# A nanobody against a helical face of a DUF4143 domain

A tryptophan projects from a helix near the C terminus of the target, a DUF4143 domain-containing protein from Bacteroidota. Leucines and other aromatic residues surround it, with polar side chains along the edges. The binder is a nanobody, numbered sequentially along its chain. Every structure and binding effect described here is calculated, and none is measured.

Target: MQSSAEVDILYPHQGIVIPIEIKSGSTGSLKSLHQFIDVSDHPYAIRMYAGKFNLERAMTPGKKPYLLLNLPYYLGTLLPLYAEWLITQKL

Starting nanobody: QVQLVETGGGLVQAGGSLRLSCAASGSTFNIDIMGWFRQAPGKEREFVATIQWRDGSTYYADSVKGRFTISRDNGKNMVYLQMHSLKPEDTAIYYCAAVDISARDPNYPKEYWGQGTQVTVSS

Backbone model:
Amino acid sequence: MQSSAEVDILYPHQGIVIPIEIKSGSTGSLKSLHQFIDVSDHPYAIRMYAGKFNLERAMTPGKKPYLLLNLPYYLGTLLPLYAEWLITQKL
Amino acid sequence: QVQLVETGGGLVQAGGSLRLSCAASGSTFNIDIMGWFRQAPGKEREFVATIQWRDGSTYYADSVKGRFTISRDNGKNMVYLQMHSLKPEDTAIYYCAAVDISARDPNYPKEYWGQGTQVTVSS
Repeated sequence: MQSSAEVDILYPHQGIVIPIEIKSGSTGSLKSLHQFIDVSDHPYAIRMYAGKFNLERAMTPGKKPYLLLNLPYYLGTLLPLYAEWLITQKL
Repeated sequence: QVQLVETGGGLVQAGGSLRLSCAASGSTFNIDIMGWFRQAPGKEREFVATIQWRDGSTYYADSVKGRFTISRDNGKNMVYLQMHSLKPEDTAIYYCAAVDISARDPNYPKEYWGQGTQVTVSS
């Protein structure tokens, strides 16, 4: 098991780095993503998974609010468009 | 039910310019974001540029930044890709894409693609 706080993908977009976690279909831990967000100067994250599209106003265990885009895998071809849309959303 | 139609492709010499157009028709009023992708023979489709419909903010792939400009005309439901300083590596089928994220479909956003227009850059 990796013990580091590394997310699956670090996605550079518009001068920030958006953390992306890829889940294999269960509600897995977002621990690494939360650790990344806790030290980030922006509130944006993406989870790619087998669920439905939604924009979630979430909070890390450290009480830091952020925006989590839940992006179904089949929409991933247009990730650059969804990322651009995401960063114009407000907490 | 949105239909996207690309025009403006063709053959151009290296160093030349082309302007692609994407006309959107149908139930277009809730489109949130549009963009361009391209696919060369035997290669994966790759992102080129995108534009937010409401505020006009843009984002470009590194390979085209400084050479290509995406723009829009909200009154005509048109998105444009102005291409300058074209290289043989820009040869591809160019596809327009649009996303309606605010649709009242509870399962997923609605994604739309055009049929593509060929751009060929000769050396």

## CDR3 and CDR2 along the helix

With E111L, predicted binding comes out far weaker than for the starting design. In CDR3, binder Glu111 lies against target Leu75 and Leu78 and hydrogen-bonds to Tyr82. Leucine cannot make that bond, and the mutant finds no reliable binding position.

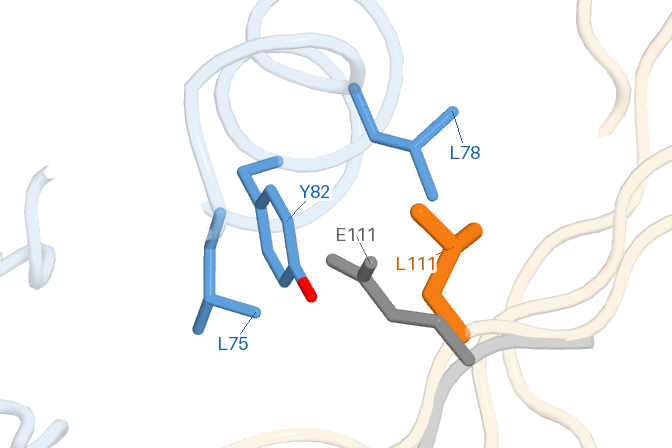
E111L overlaid on the earlier pose near target Leu75, Leu78 and Tyr82, with the old side chain gray, the new one orange and the target blue. Only one of the repeated predictions is pictured each time, with dashes for its possible hydrogen bonds; the text counts only contacts that most of the models share.

Modelled binding under I101T is severely impaired. Ile101 of CDR3 rests among the target's Phe53, Tyr82 and Trp85. Threonine is smaller and polar, probably a poor partner for these rings, and no convincing complex emerges.

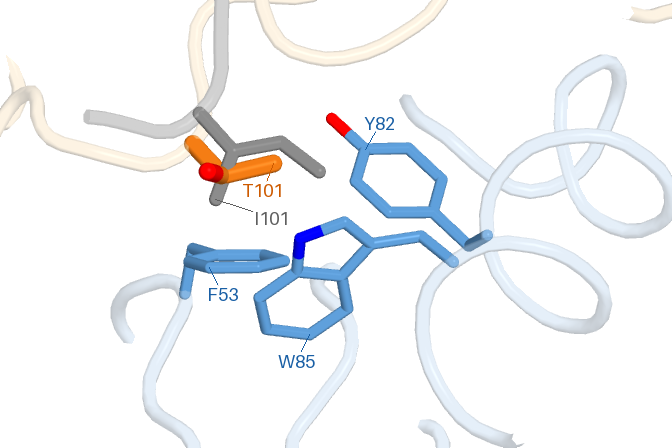
I101T beside target Phe53, Tyr82 and Trp85.

All told, the T50F mutant is predicted to bind much more weakly. Thr50 of CDR2 sits against target Leu81 and Glu84. With phenylalanine the docking becomes uncertain, perhaps because a ring needs more room than the helix leaves.

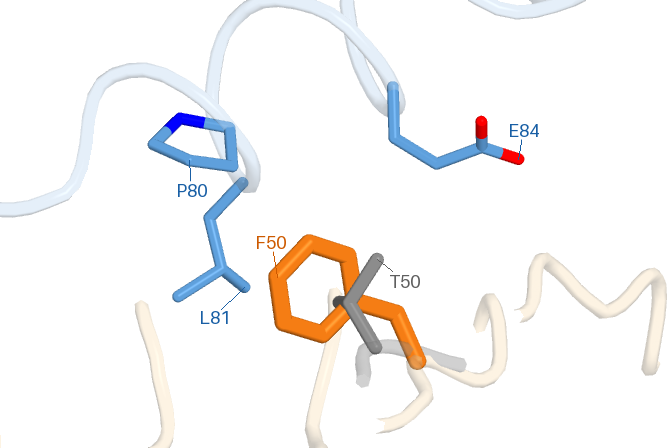
T50F beside target Pro80, Leu81 and Glu84.

For E111V, the model expects binding to fall steeply. Valine, like leucine, removes the hydrogen bond to target Tyr82 and leaves no dependable pose. The starting design may rely on that bond.

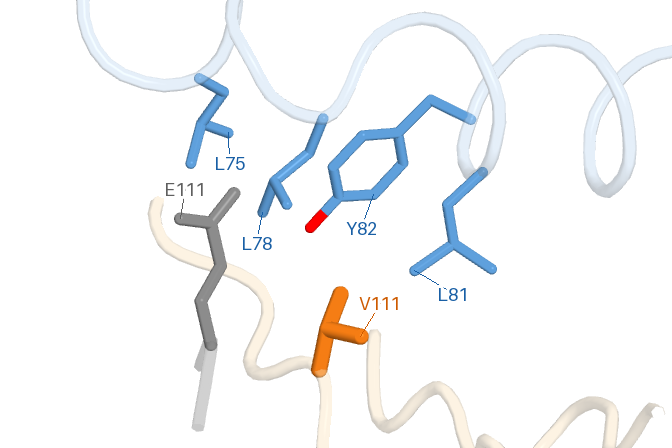
E111V beside target Leu75, Leu78, Leu81 and Tyr82.

Pairing T58M with P109L sends predicted affinity sharply down. Thr58 of CDR2 bonds to target Gln14 through its backbone, while Pro109 of CDR3 contacts Phe53, Leu75 and Tyr82. The mutant has no trustworthy placement, and either substitution could be responsible.

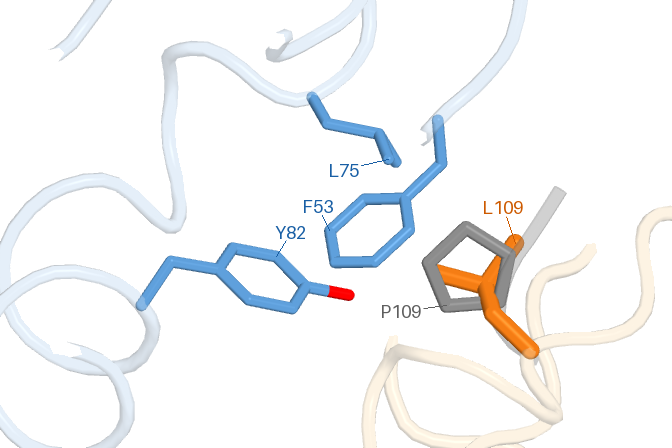
P109L beside target Phe53, Leu75 and Tyr82.

## The surface around target Leu81

With D55S and V99L, computed binding comes out stronger than for the starting design. Val99 of CDR3 contacts only target Tyr82, whereas the longer leucine also reaches Leu78 and Leu81. In CDR2, Asp55 grazes target Thr88 and serine makes no lasting contact, while binder Gln52 gains a hydrogen bond to Glu84. Fuller hydrophobic packing is a plausible cause, although neither substitution is tested alone. Both are carried forward in the best design so far.

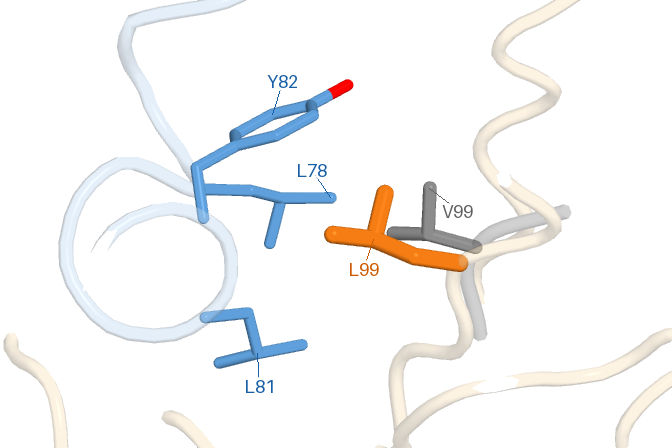
V99L beside target Leu78, Leu81 and Tyr82.

Predicted binding under M34R and G35D is badly impaired. Both original CDR1 residues just brush target Leu81, and the mutant lacks a credible pose. Charges next to a leucine, or a disturbed nanobody core, could account for this.

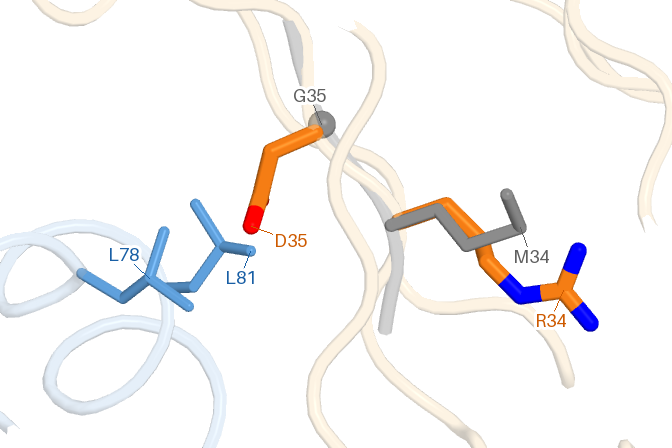
M34R and G35D overlaid on the earlier pose near target Leu78 and Leu81.

Made in the new background, the E111L mutant is predicted to bind more strongly than the best design so far, and it is kept. Glutamate's packing and its bond to target Tyr82 give way to light contact with Leu78, Leu81 and Tyr82. Binder Ile33 and Leu99 gain target Trp85, and Asn107 gains Leu55, while Phe47, Thr50 and Leu99 each give up some packing elsewhere. The same substitution fares badly in the starting design, so its value depends on context. Perhaps Leu99 now supplies enough support to make the hydrogen bond dispensable.

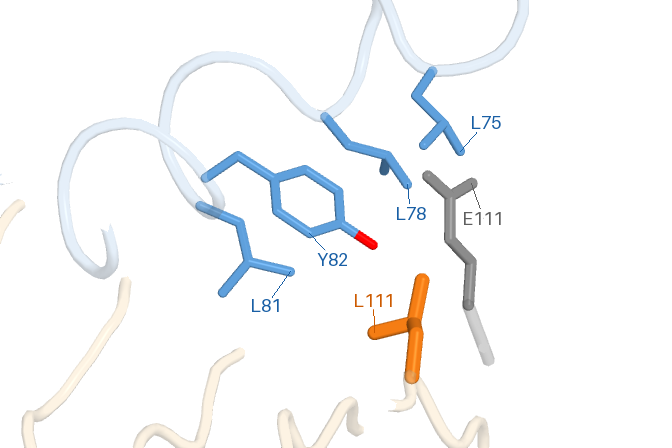
E111L beside target Leu75, Leu78, Leu81 and Tyr82.

## CDR3 and the aromatic patch

For L99I with N107E, the model expects binding to fall a long way. Ile99 retains target Leu81 and Tyr82 but loses Trp85, which binder Ile101 picks up. Asn107 of CDR3 lies on target Leu55 and hydrogen-bonds to Arg57, and glutamate trades both for a salt bridge to Lys52. The new ion pair evidently does not compensate, but the cost cannot be divided between the substitutions.

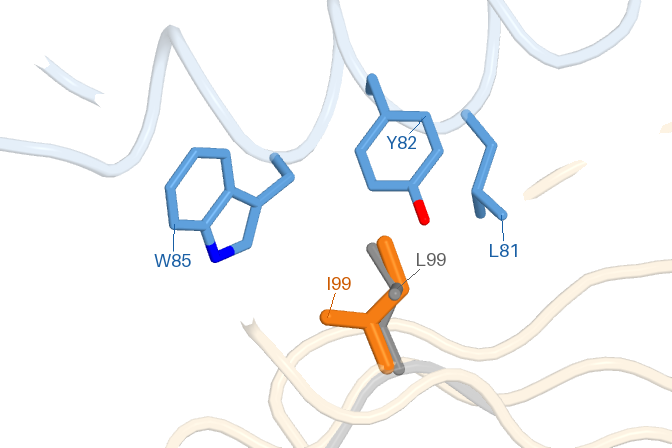
L99I beside target Leu81, Tyr82 and Trp85.

L111Y leaves predicted affinity about level, and leucine stays. Where leucine makes only glancing contacts, tyrosine presses against target Tyr74, Leu75 and Leu78, and the nanobody shifts. Binder Phe37, Phe47 and Thr50 gain packing, while Ile33 and Leu99 lose target Trp85 and Asn107 loses Leu55. Gains and losses appear to cancel.

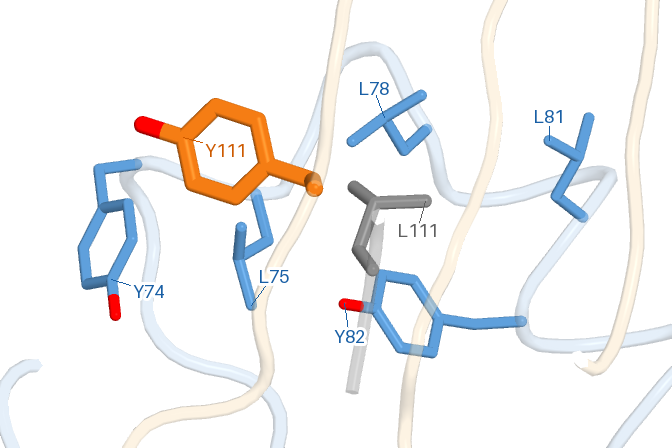
L111Y beside target Tyr74, Leu75, Leu78, Leu81 and Tyr82.

## The His13 edge and the Phe53 flank

With Y59A, modelled binding comes out far weaker than for the best design so far. Tyr59 of CDR2 spans target His13, Gln14 and Pro80, whereas alanine only skims Gln14 and Glu84. This edge seems to need a side chain long enough to fill it.

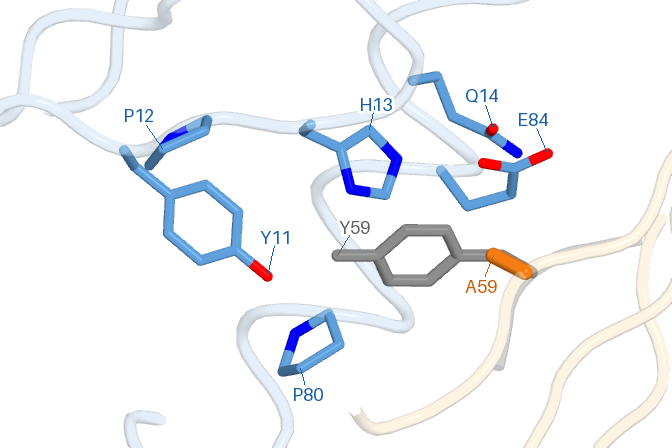
Y59A beside target His13, Gln14, Pro80 and Glu84.

Computed binding under D32I and Y59Q is preserved, and the pair is not adopted. Gln59 keeps contact with target Pro80 and hydrogen-bonds to its backbone and to His13. In CDR1, Asp32 grazes target Trp85 and Thr88, while isoleucine settles on Trp85. Binder Thr50 loses target Leu81, and Asn107 its bond to Arg57. Polar bonds may substitute for the tyrosine ring, though Ile32 could be masking a cost.

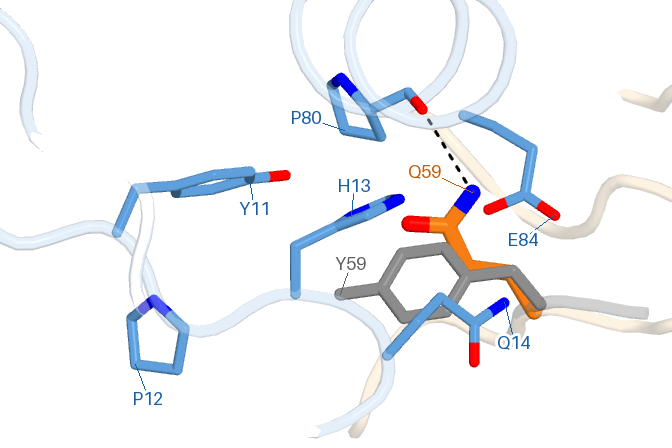
Y59Q beside target His13, Gln14, Pro80 and Glu84.

All told, the P109Y mutant is predicted to bind much more weakly. Binder Pro109 now rests on target Phe53 and Trp85. Tyrosine keeps Phe53, leaves Trp85, reaches Leu75 and hydrogen-bonds to Tyr74. Binder Asp32 and Ile101 gain aromatic contacts, but Asn107 loses target Leu55 and Arg57. Proline's rigid ring may hold CDR3 in a shape that added contacts cannot replace.

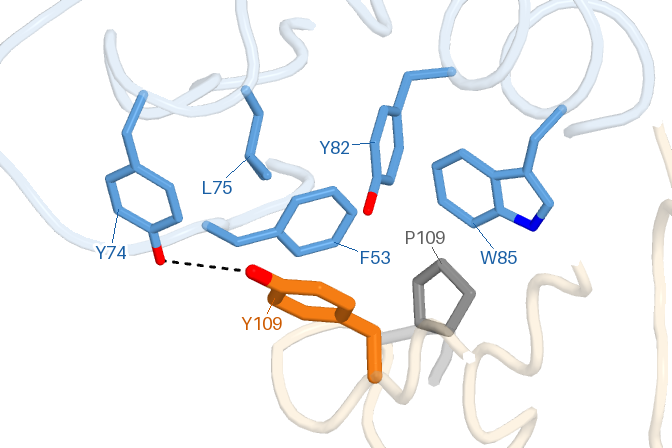
P109Y beside target Phe53, Tyr74, Leu75 and Trp85.

For Y59L with P109S, the model expects binding to fall. Leu59 keeps the tyrosine's target partners, while Ser109 holds Phe53 but not Trp85. Binder Asp32, Gln52 and Ile101 gain contacts, yet Asn107 again lets go of target Leu55 and Arg57. That echo points toward the missing proline, without clearing Leu59.

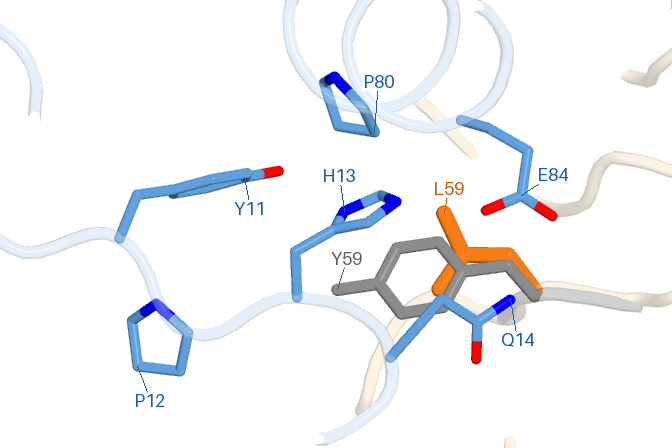
Y59L beside target His13, Gln14 and Pro80.

## CDR1 and CDR3 around target Trp85

D32H raises predicted affinity, and histidine joins the best design so far. Binder Asp32 only grazes target Trp85 and Thr88, whereas histidine lies against Thr88 and hydrogen-bonds to it. A polar ring offers both a flat surface and a bonding group, which probably suits threonine's methyl and hydroxyl.

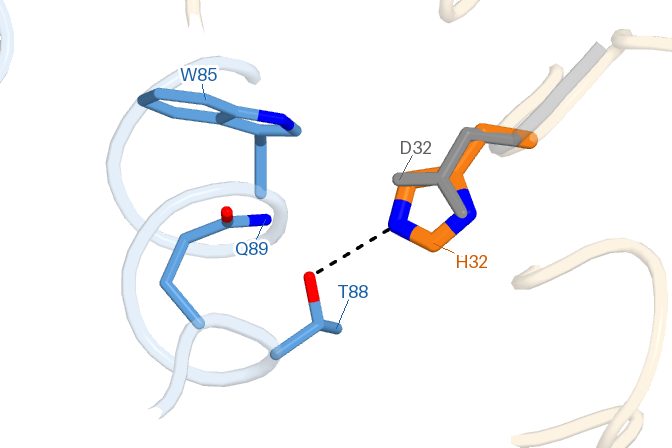
D32H beside target Trp85, Thr88 and Gln89.

With I33R and P109L, predicted binding comes out far weaker than for the best design so far. Ile33 of CDR1 covers target Leu81, Glu84 and Trp85, and Pro109 meets Phe53 and Trp85. The mutant cannot be placed with confidence. Either a charge in this largely nonpolar spot or the loss of proline might suffice.

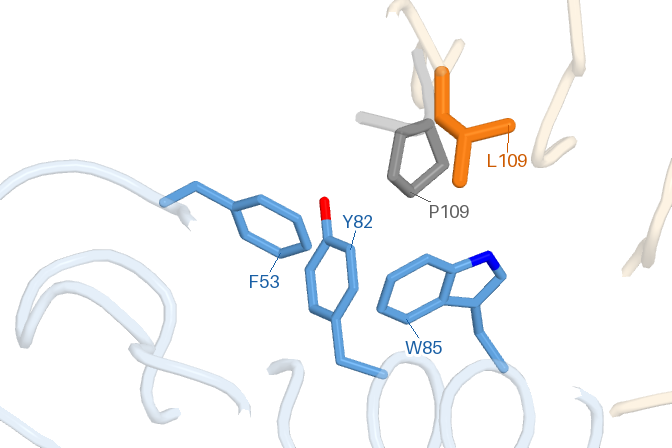
P109L overlaid on the earlier pose near target Phe53, Tyr82 and Trp85.

Modelled binding under I33T and I101L is impaired. Thr33 keeps target Leu81 and Glu84 but loses Trp85. Ile101 by now has no persistent contact, and leucine only brushes Trp85. Binder His32 gains that ring, Ser57 and Tyr59 gain hydrogen bonds at the Gln14 edge, and Glu44 loses target Thr77. Reduced packing at position 33 is a possible cause, though it is not isolated.

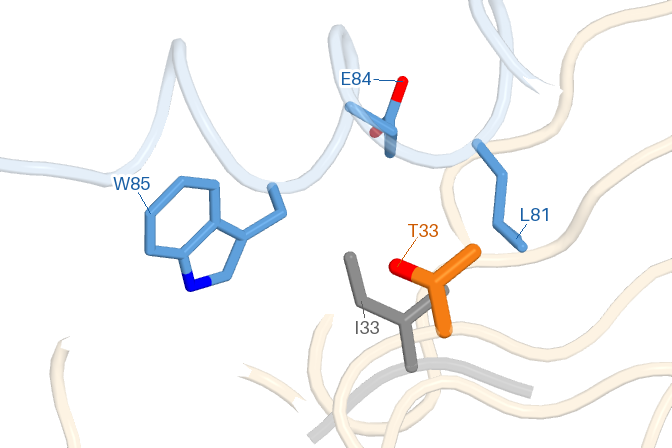
I33T beside target Leu81, Glu84 and Trp85.

Overall, the mutant with Y108D and K110S is predicted to bind no differently, and it is set aside. In CDR3, Asp108 retains only a trace of the tyrosine's contact with target Phe53, and neither residue at 110 engages the target steadily. These positions appear peripheral.

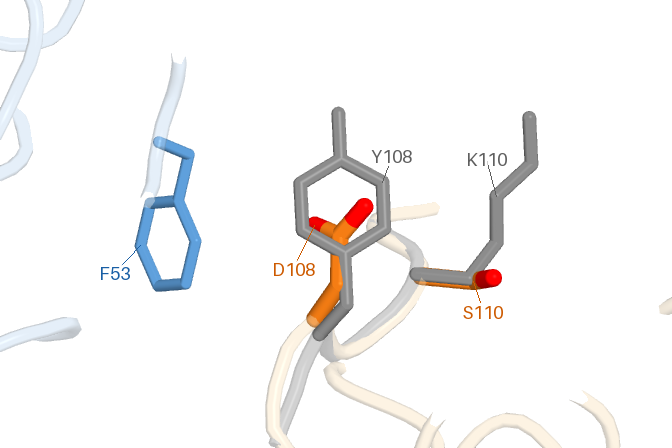
Y108D and K110S near target Phe53.

For P106Q, the model expects binding to hold, and proline stays. Pro106 of CDR3 scarcely reaches target Trp85, and glutamine makes no stable contact, so little seems to be at stake.

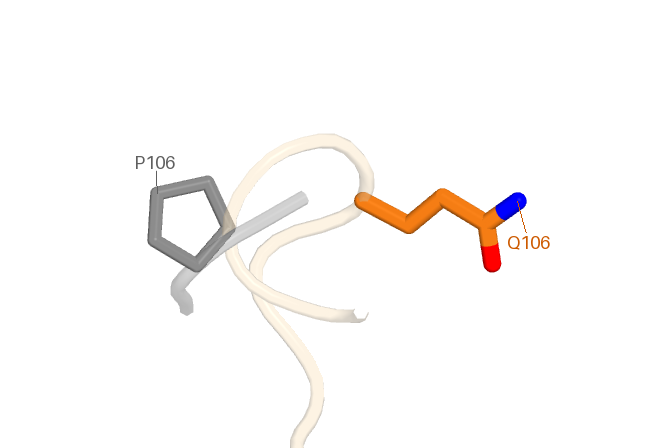
P106Q, with the old binder overlaid on the new pose and no target residue close enough to draw.

## What the target wants from a binder

The best design overall carries D32H, D55S, V99L and E111L. Its modelled interface is confident, and its predicted binding is far stronger than that of the starting design.

Final nanobody: QVQLVETGGGLVQAGGSLRLSCAASGSTFNIHIMGWFRQAPGKEREFVATIQWRSGSTYYADSVKGRFTISRDNGKNMVYLQMHSLKPEDTAIYYCAALDISARDPNYPKLYWGQGTQVTVSS

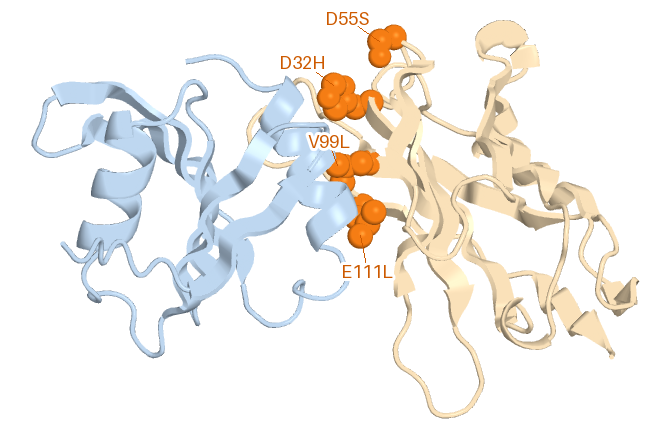
The final complex, with the target pale blue, the binder pale orange and side chains that differ from the start as orange spheres.

The predictions favor hydrophobic cover for target Leu81, Tyr82 and Trp85, supplied by binder Ile33 and Leu99. Framework Phe37, Phe47 and Trp113, never varied here, extend that cover over target Leu78 and Pro80. Binder position 111 takes leucine or tyrosine once Ser55 and Leu99 are present, but does best with its glutamate before then. Pro109 is preferred against target Phe53 and Trp85.

At the edges, the predictions favor binder His32 bonding to target Thr88, Gln52 bonding to Glu84, and a substantial side chain such as tyrosine at 59. Binder positions 106, 108 and 110 look tolerant.

The models argue against a bulky ring at binder position 50, alanine at 59, replacing Pro109 and, in the starting background, threonine at 101. On evidence from paired substitutions only, they also discourage charges at 33 to 35 and combining Ile99 with Glu107.